Scientist: The target is a TrkA domain protein, with this sequence: MNIERTTLPGIGVRHTFTTGQGRRIGIVEYQVGDRRDIVHDDPDDPDRMVSLTLTRSEASALAALLGFPELVAVAA

The binder is an antibody Fv, starting from: VH: EVQLVQSGAEVKKPGASVKVSCKASGYTLTSYSMHWVRQAPGQGLEWIGGIDPLMGKTIYRRKFQGRVTMTADTSTSTVYMELSSLRSEDTAVYYCARSDVTPLDYWGQGTLVTVSS VL: DVQVTQSPSSLSASVGDRVTITCRSSQSTEDSLGINSLSWYLHKPGKAPQLLIYEASNRASGVPDRFSGSGSGTDFTLTISSLQPEDFATYYCMQDMHNQLTFGQGTKVEIK

The two are predicted to dock like this:
């Protein structure tokens, strides 16, 4: 899996990769503020991506769900 | 070969608007951001703003906020800058320049915009 | 807003001289990875600017090794180890953090 890093001077940094199913997805980290954007292919325009903006706390929650969803939450 | 070719010189009156184009070739437009920089006579370089053509996201220098609009047309590999409410101090050569890790590594040839009554 | 100040504003030099130009940013140029987002450009009348140095110290493709950049944080230096006839130009530093690109005011290098 190849992660592409795109530096956007004055804006931030975008990291993207292509999934095994051929979809482009990624994250934008902005220079100012604690925003994180999740970005993915626009199904209606393959030359564009669409974004979902997250606060830092929302991004942290999503990262935890993706990596460690409930490994400490399950108690008999 | 990377090229950025800008539209031709413009003469405008105060209060008008100007729209300068920058056509990119030799690379994928959406892989780089595009910035606009001007130089007024006898002055240094001044950044106006930039656009990420992939997402359409823009940033503008504060002094131009409200009178500049940058757009991208990915189908023609062209970026535009429109500056409104022109004043005589907006007389300058306007450049587009692309960026990623190597910021402003290729520049257009420049477009002279003259604002005079 | 970020202020960027170069020193000197102009200088006179002869071919073969070592030339040093400094650049000071009012705020840190470091990105989230600790990389200094400070670049240097050469500009001659009638031509577009040319990138010389990026990330404080990396030479752009095709730039001769007599050009070198150094510094970190807020203080940076461009050095031309042996000035050549084609190096008489105006030099600009530029920072690209803090949601803006800011050029220094420029340093004009003239033939003595």
């Amino acid at each position: 899996m190849n992660i592409e890093r795109t530096t956007l001077p004055g804006i931030g940094v975008r990291h993207t990769f292509t999934t095994g199913q051929g979809r482009r997805i990624g994250i934008v980290e902005y220079q100012v503020g604690d925003r994180r954007d999740i970005v993915h292919d626009d199904p209606d325009d393959p030359d564009r991506m669409v974004s979902l903006t997250l606060t830092r706390s929302e991004a942290s929650a999503l990262a935890a769900l993706l990596g460690f969803p409930e490994l400490v939450a399950v108690a008999a | 070969e990377v090229q950025l070719v800008q539209s031709g010189a413009e003469v405008k009156k105060p209060g008008a608007s100007v729209k300068v184009s920058c056509k990119a070739s030799g690379y994928t437009l959406t892989s780089y951001s595009m910035h606009w920089v001007r130089q007024a006579p006898g002055q240094g370089l001044e950044w106006i703003g930039g656009i990420d053509p992939l997402m359409g996201k823009t940033i503008y220098r504060r002094k131009f906020q409200g009178r500049v609009t940058m757009t991208a047309d990915t189908s023609t590999s062209t970026v535009y800058m429109e500056l409104s409410s022109l004043r005589s101090e907006d007389t300058a050569v306007y450049y587009c320049a692309r960026s990623d890790v190597t910021p402003l590594d290729y520049w257009g040839q420049g477009t002279l915009v003259t604002v005079s009554s | 807003d970020v202020q960027v100040t170069q020193s000197p504003s102009s200088l006179s030099a002869s071919v073969g001289d070592r030339v040093t130009i400094t650049c000071r940013s009012s705020q840190s140029t470091e990105d989230s990875l600790g990389i200094n987002s400070l670049s240097w450009y050469l500009h001659k009348p009638g031509k577009a600017p040319q990138l010389l140095i990026y990330e404080a110290s990396n030479r752009a493709s095709g730039v001769p090794d007599r050009f070198s950049g150094s510094g970190s944080g807020t203080d940076f230096t461009l050095t031309i180890s042996s000035l050549q006839p084609e190096d008489f130009a105006t030099y600009y530093c530029m920072q690209d953090m803090h949601n803006q690109l800011t050029f220094g005011q420029g340093t004009k290098v003239e033939i003595k």

Where is the site?

Colleague: It covers target strands bearing Thr7, Leu8, Ile11, Arg14, Arg24, Val28, Asp37, Val39 and Met49, plus loops at Pro9, Gly10, Gln31 and Val32. All structures and outcomes here are computed predictions, with no binding measurements behind them. Binder residues are marked HC or LC for heavy or light chain and numbered sequentially along each; unmarked residues are the target's. Each candidate is compared with the baseline, the best design so far.

Scientist: What happens with LC aspartate 96 to valine and LC asparagine 99 to glutamine?

Colleague: Both lie in CDR-L3, but the starting design has no reliable placement on the target, so their contacts are unknown. The candidate is predicted to bind worse. Its own placement is also uncertain, leaving no structural explanation.

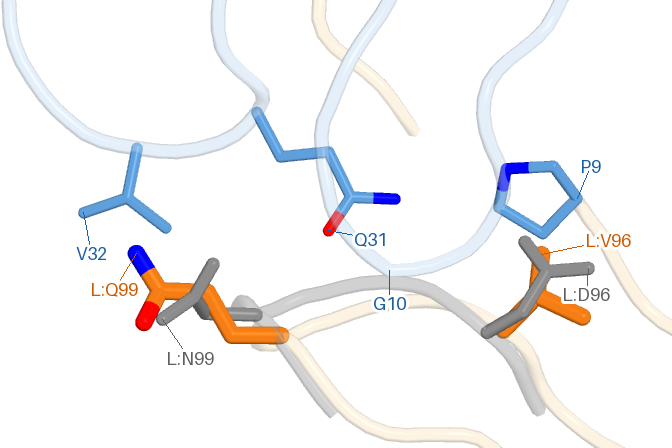
LC aspartate 96 to valine and LC asparagine 99 to glutamine, with old side chains gray, new ones orange, and target Pro9, Gly10, Gln31 and Val32 blue. Throughout, dashed lines are the polar contacts of just the one model drawn; a bond that most other predictions lack is treated as absent in the text.

Scientist: And HC serine 99 to tryptophan, in CDR-H3, with LC aspartate 96 to histidine?

Colleague: Again the original contacts are unknown. The pair is predicted to destabilize the complex, and no trustworthy pose emerges to show why.

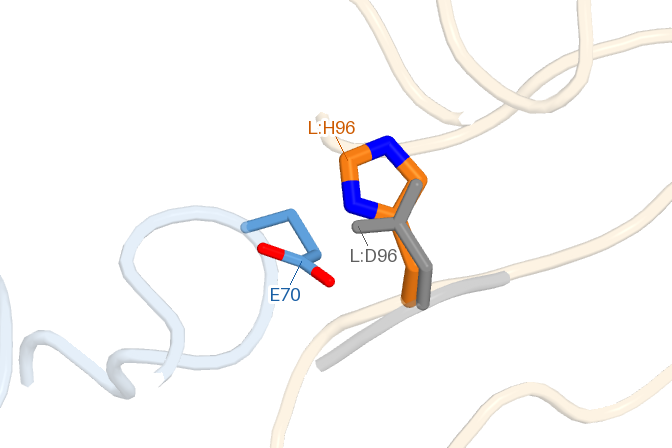
LC aspartate 96 to histidine with target Glu70, the old binder laid onto the new pose.

Scientist: Suppose HC serine 99 to tryptophan comes with LC asparagine 99 to threonine?

Colleague: Neither original residue can be placed against the target. This candidate is also predicted to bind worse, with its position unresolved, so the start remains the baseline.

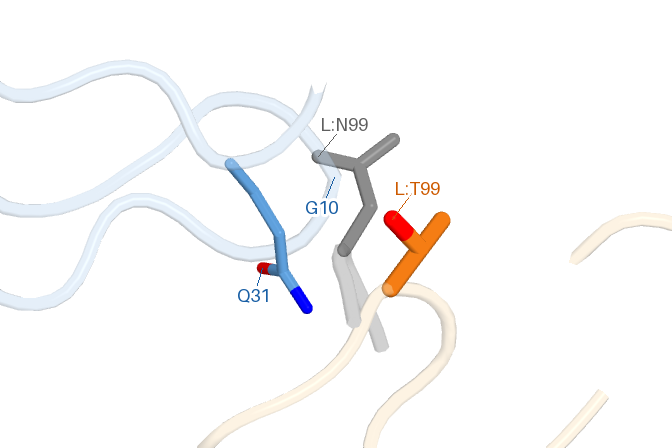
LC asparagine 99 to threonine with target Gly10 and Gln31, the old binder superimposed on the new pose.

Scientist: What about HC leucine 29 to phenylalanine and LC leucine 33 to aspartate?

Colleague: These leucines sit in CDR-H1 and CDR-L1, their contacts undefined. The swaps are predicted to stabilize the complex, and both enter the baseline. LC Asp33 forms a salt bridge with Arg5, while HC Phe29 makes no consistent target contact. The charge pair may help, or the ring may support its own loop; their contributions cannot be separated.

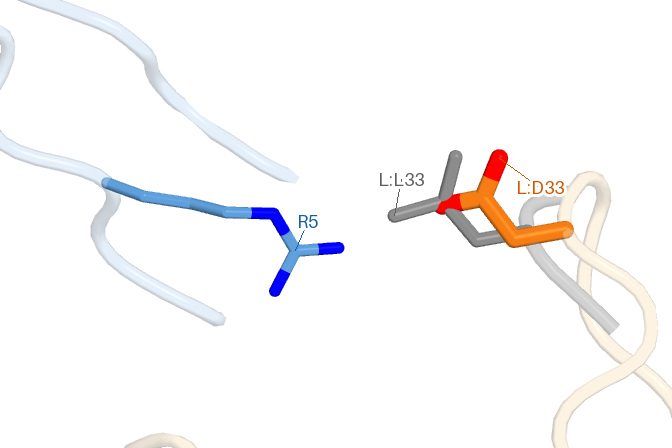
LC leucine 33 to aspartate, with target Arg5.

Scientist: How does HC serine 99 to glycine fare alone?

Colleague: The serine rests against Pro9. With glycine, the design is predicted to bind far better and becomes the baseline. HC Gly99 only grazes Thr7 and Pro9, but HC His35 now hydrogen-bonds to the Pro9 backbone, HC Ser33 meets Leu8, and HC Asp52 lies against Arg14. Some contacts go, including the Arg5 salt bridge. Removing the side chain probably lets the target loop settle closer, which would also fit the poorer tryptophan candidates.

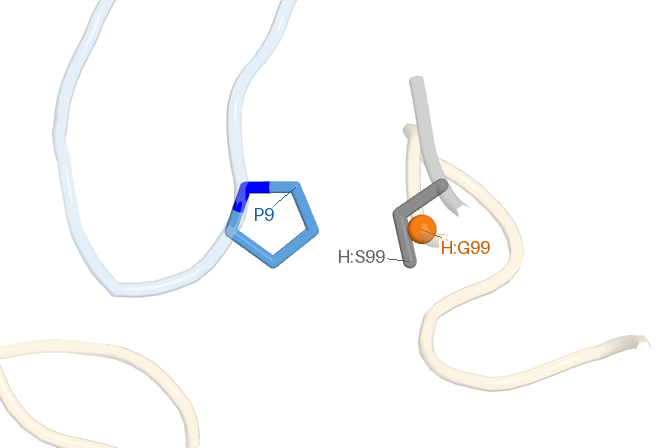
HC serine 99 to glycine, with target Pro9.

Scientist: What follows from HC tyrosine 32 to histidine and HC threonine 102 to serine?

Colleague: The tyrosine brushes Leu8, and the threonine, in CDR-H3, has no lasting target contact. Together the swaps are predicted to destabilize the complex. HC His32 skims Thr6 and HC Ser102 stays unengaged, while HC Ser33 loses Leu8 and HC His35 loses its Pro9 hydrogen bond. The original residues may help position their neighbors.

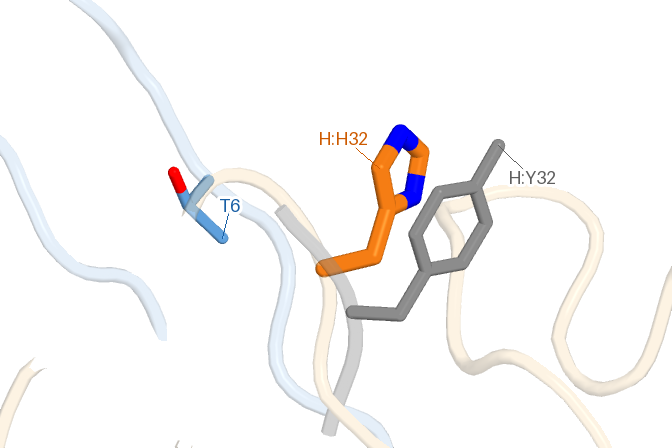
HC tyrosine 32 to histidine, with target Thr6.

Scientist: And HC lysine 57 to histidine with HC proline 103 to threonine?

Colleague: The lysine, in CDR-H2, makes a salt bridge with Asp37 and a hydrogen bond to Ser51, despite the positive Arg35 nearby. The proline leans on Pro9. This candidate is predicted to bind worse. HC His57 touches Asp37 and hydrogen-bonds to Tyr30, but the salt bridge is gone, and HC Thr103 hardly reaches Pro9. Either loss could matter.

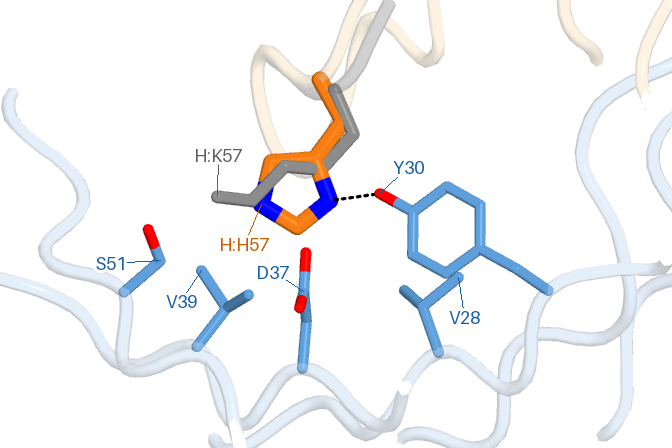
HC lysine 57 to histidine, with target Val28, Tyr30, Asp37, Val39 and Ser51.

Scientist: What of HC leucine 54 to aspartate and LC asparagine 99 to aspartate?

Colleague: The leucine lies against Arg14 and Arg24. The asparagine hydrogen-bonds to the backbone of Gly10, Ile11, Gln31 and Val32. The pair is predicted to destabilize the complex severely, and no dependable pose remains. Aspartate lacks the amide that lets asparagine donate hydrogen bonds to backbone carbonyls, a plausible cause, though losing the leucine may contribute.

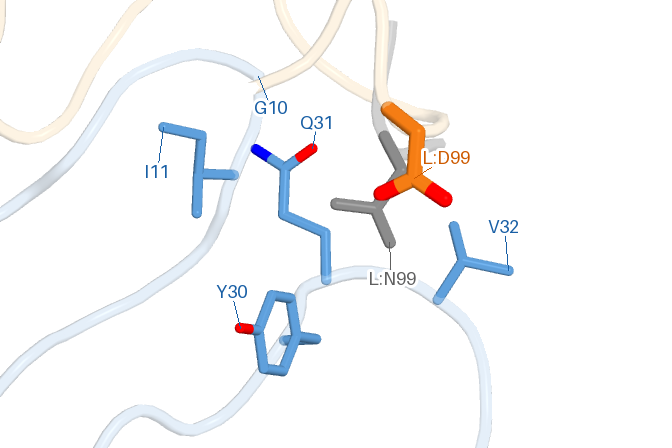
LC asparagine 99 to aspartate, with target Gly10, Ile11, Tyr30, Gln31 and Val32.

Scientist: What does HC aspartate 52 to glutamate do?

Colleague: The aspartate contacts Leu8 and Arg14, forming a salt bridge with the latter. The candidate is predicted to bind about as well, so the baseline stands. Glutamate keeps the bridge and the Leu8 contact. HC Ser33 and HC His35 lose their hold on Leu8 and Pro9, but new contacts between HC Leu54 and Met49 may compensate.

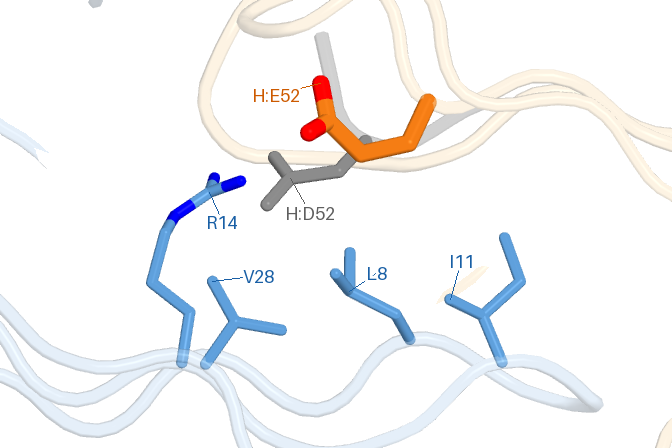
HC aspartate 52 to glutamate, with target Leu8, Ile11, Arg14 and Val28.

Scientist: How about HC tyrosine 32 to methionine with HC serine 33 to tyrosine?

Colleague: In CDR-H1, the tyrosine just reaches Leu8 and the serine sits against it. This design is predicted to bind far worse. It cannot be placed reliably, so crowding by a large ring at HC position 33 is only a guess.

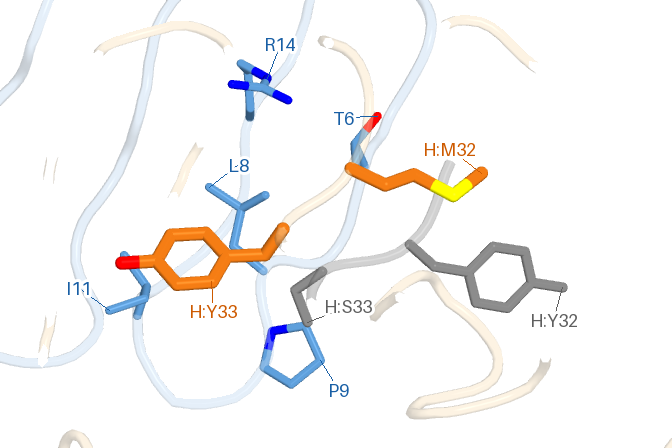
HC serine 33 to tyrosine and HC tyrosine 32 to methionine, with target Thr6, Leu8, Pro9, Ile11 and Arg14.

Scientist: And HC threonine 30 to glutamine?

Colleague: The threonine hydrogen-bonds to Arg14 through its own backbone. The swap is predicted to destabilize the complex. That bond survives and the Arg5 salt bridge returns, but HC Ser33 leaves Leu8, and HC Asp52 and HC Met55 no longer press against Arg14. The effect seems indirect, perhaps through the shape of CDR-H1.

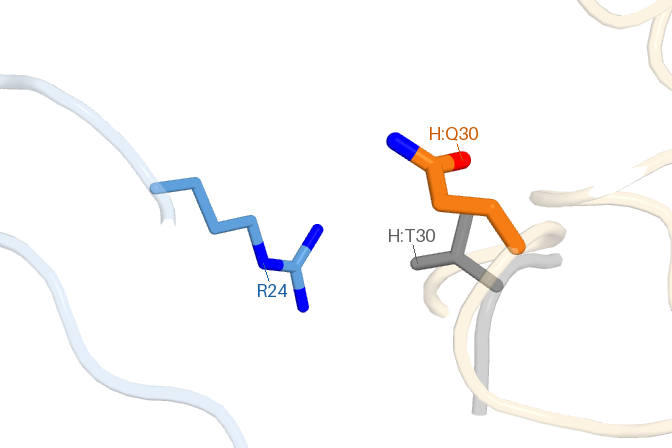
HC threonine 30 to glutamine, with target Arg24.

Scientist: What happens with HC lysine 57 to tyrosine and LC asparagine 99 to aspartate?

Colleague: The lysine holds Asp37 and Ser51, and the asparagine links the Gly10 and Gln31 loops. The candidate is predicted to bind far worse. Its pose shifts, with HC Tyr57 against Ile11 and LC Asp99 left with a backbone-to-backbone hydrogen bond to Gly10. Disrupting both polar anchors probably explains it.

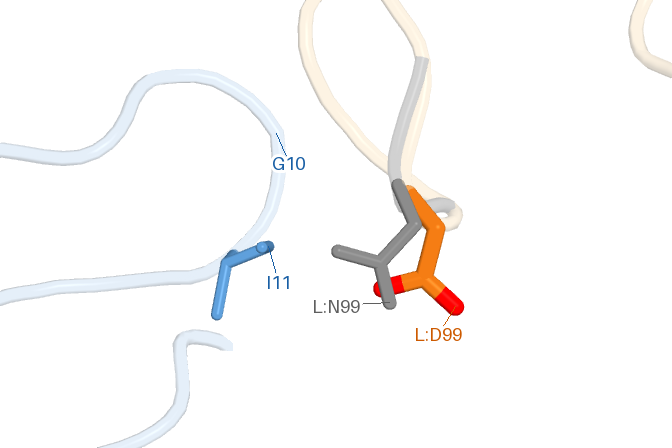
LC asparagine 99 to aspartate with target Gly10 and Ile11, the old binder overlaid on the new pose.

Scientist: What about HC glycine 56 to arginine and LC methionine 97 to serine?

Colleague: The glycine has no regular target partner, and the methionine rests on Gln31. These swaps are predicted to stabilize the complex, and both join the baseline. HC Arg56 only brushes Asp47 and Met49, and LC Ser97 scarcely meets Gln31. However, LC Asp96 now hydrogen-bonds to the Gly10 backbone and Gln31 through its side chain instead of its backbone, and HC His35 nestles against Pro9. The gain may come from these neighbors, though neither swap can be credited alone.

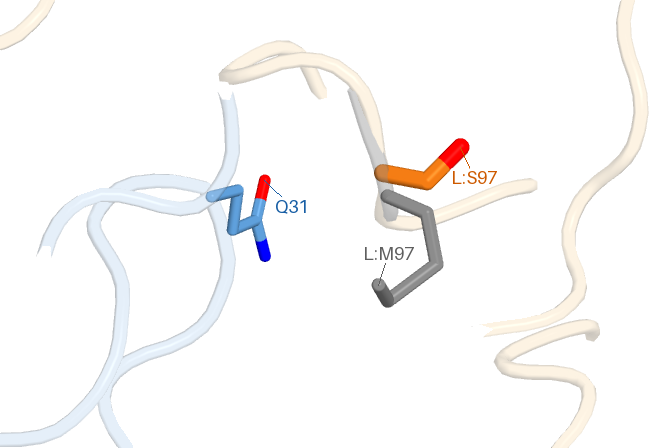
LC methionine 97 to serine, with target Gln31.

Scientist: And HC serine 31 to leucine with HC isoleucine 51 to phenylalanine?

Colleague: The serine lightly touches Thr6 and Arg14, as the isoleucine does Ile11. This candidate is predicted to bind worse. The larger residues keep those faint contacts, HC Leu31 also grazes Glu4, and HC Arg56 settles on Met49. The contacts do not explain the decline.

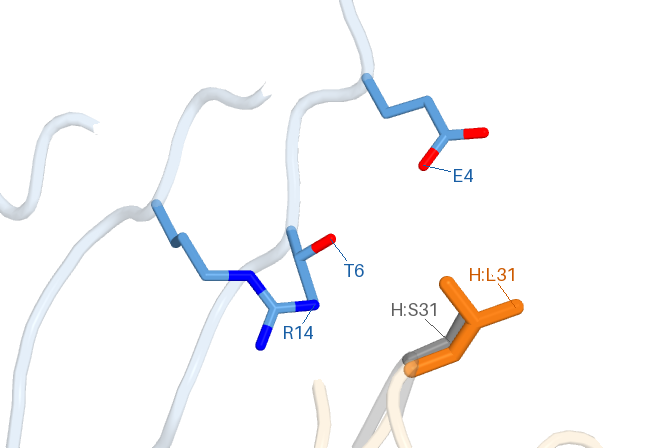
HC serine 31 to leucine, with target Glu4, Thr6 and Arg14.

Scientist: How do HC threonine 30 to aspartate and HC serine 33 to threonine fare?

Colleague: The originals supply the backbone bond to Arg14 and the packing against Leu8, respectively. Predicted stability is essentially unchanged, and the baseline stays. HC Asp30 keeps the bond, while HC Thr33 reaches both Leu8 and Pro9. A modestly larger side chain apparently fits there.

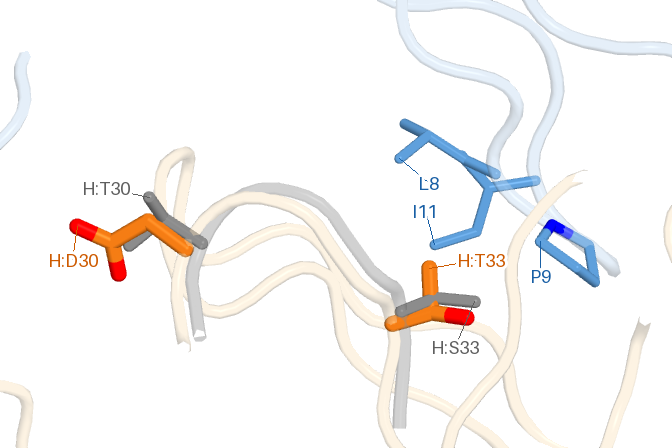
HC serine 33 to threonine and HC threonine 30 to aspartate, with target Leu8, Pro9 and Ile11.

Scientist: What of HC methionine 55 to phenylalanine and HC proline 103 to tyrosine?

Colleague: The methionine spreads over Arg14, Arg24, Gly26, Val28 and Val39, and the proline meets Pro9. The candidate is predicted to bind about equally well and is not carried forward. HC Phe55 trades Arg24 and Val28 for Thr16 and Met49. HC Tyr103 only skims Pro9, but HC Val101 gains a backbone hydrogen bond with Thr7. Gains and losses may cancel.

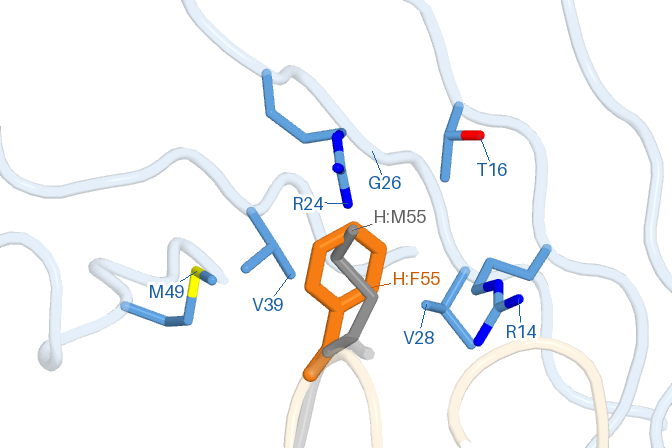
HC methionine 55 to phenylalanine, with target Arg14, Thr16, Arg24, Gly26, Val28, Val39 and Met49.

Scientist: And HC lysine 57 to leucine with LC asparagine 99 to aspartate?

Colleague: The lysine pairs with Asp37 and Ser51, and the asparagine with the backbone around Gly10 and Gln31. The swaps are predicted to destabilize the complex greatly. HC Leu57 lies on Ile11 and Val28, LC Asp99 merely rests against Val32, and heavy-chain contacts to Leu8 and Pro9 are lost. Nonpolar packing seems a poor substitute for those polar bonds. Every candidate with LC Asp99 falls sharply, though it never appears as a lone swap.

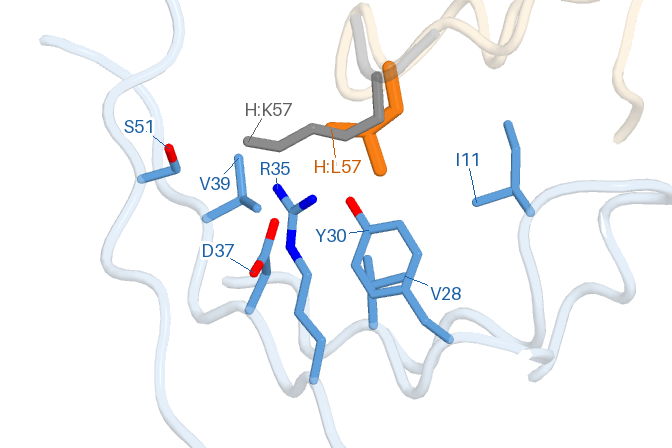
HC lysine 57 to leucine, with target Ile11, Val28, Tyr30, Arg35, Asp37, Val39 and Ser51.

Scientist: Which design ranks highest overall?

Colleague: The one carrying HC Phe29, HC Arg56, HC Gly99, LC Asp33 and LC Ser97. It is predicted to bind far better than the start, with a confidently modelled interface. Its sequence is: VH: EVQLVQSGAEVKKPGASVKVSCKASGYTFTSYSMHWVRQAPGQGLEWIGGIDPLMRKTIYRRKFQGRVTMTADTSTSTVYMELSSLRSEDTAVYYCARGDVTPLDYWGQGTLVTVSS VL: DVQVTQSPSSLSASVGDRVTITCRSSQSTEDSDGINSLSWYLHKPGKAPQLLIYEASNRASGVPDRFSGSGSGTDFTLTISSLQPEDFATYYCMQDSHNQLTFGQGTKVEIK

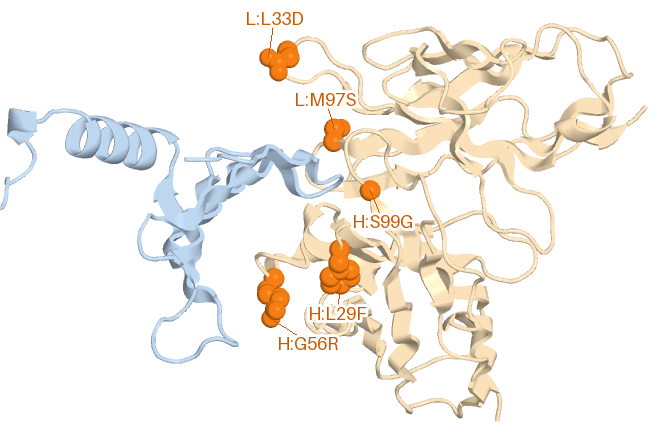
The whole final complex, with the target pale blue, the binder pale orange, and side chains that differ from the start as orange spheres.

Scientist: So what does this target want from a binder?

Colleague: The predictions favor room around Leu8 and Pro9. Glycine at HC 99 is the clearest single gain, accompanied by a small serine or threonine at HC 33 and by HC His35 bonding to the Pro9 backbone. For the Gly10 and Gln31 loops, they favor the hydrogen-bonding side chains of LC Asn99 and LC Asp96.

Across the strands, they favor an acid of either length at HC 52 for Arg14, lysine at HC 57 for Asp37 and Ser51, and nonpolar cover from HC Leu54 and a methionine or phenylalanine at HC 55.

They argue against glutamine at HC 30 and, on the evidence of paired swaps, against large rings at HC 33 or HC 99 and replacing HC Lys57 or LC Asn99, especially the latter with aspartate.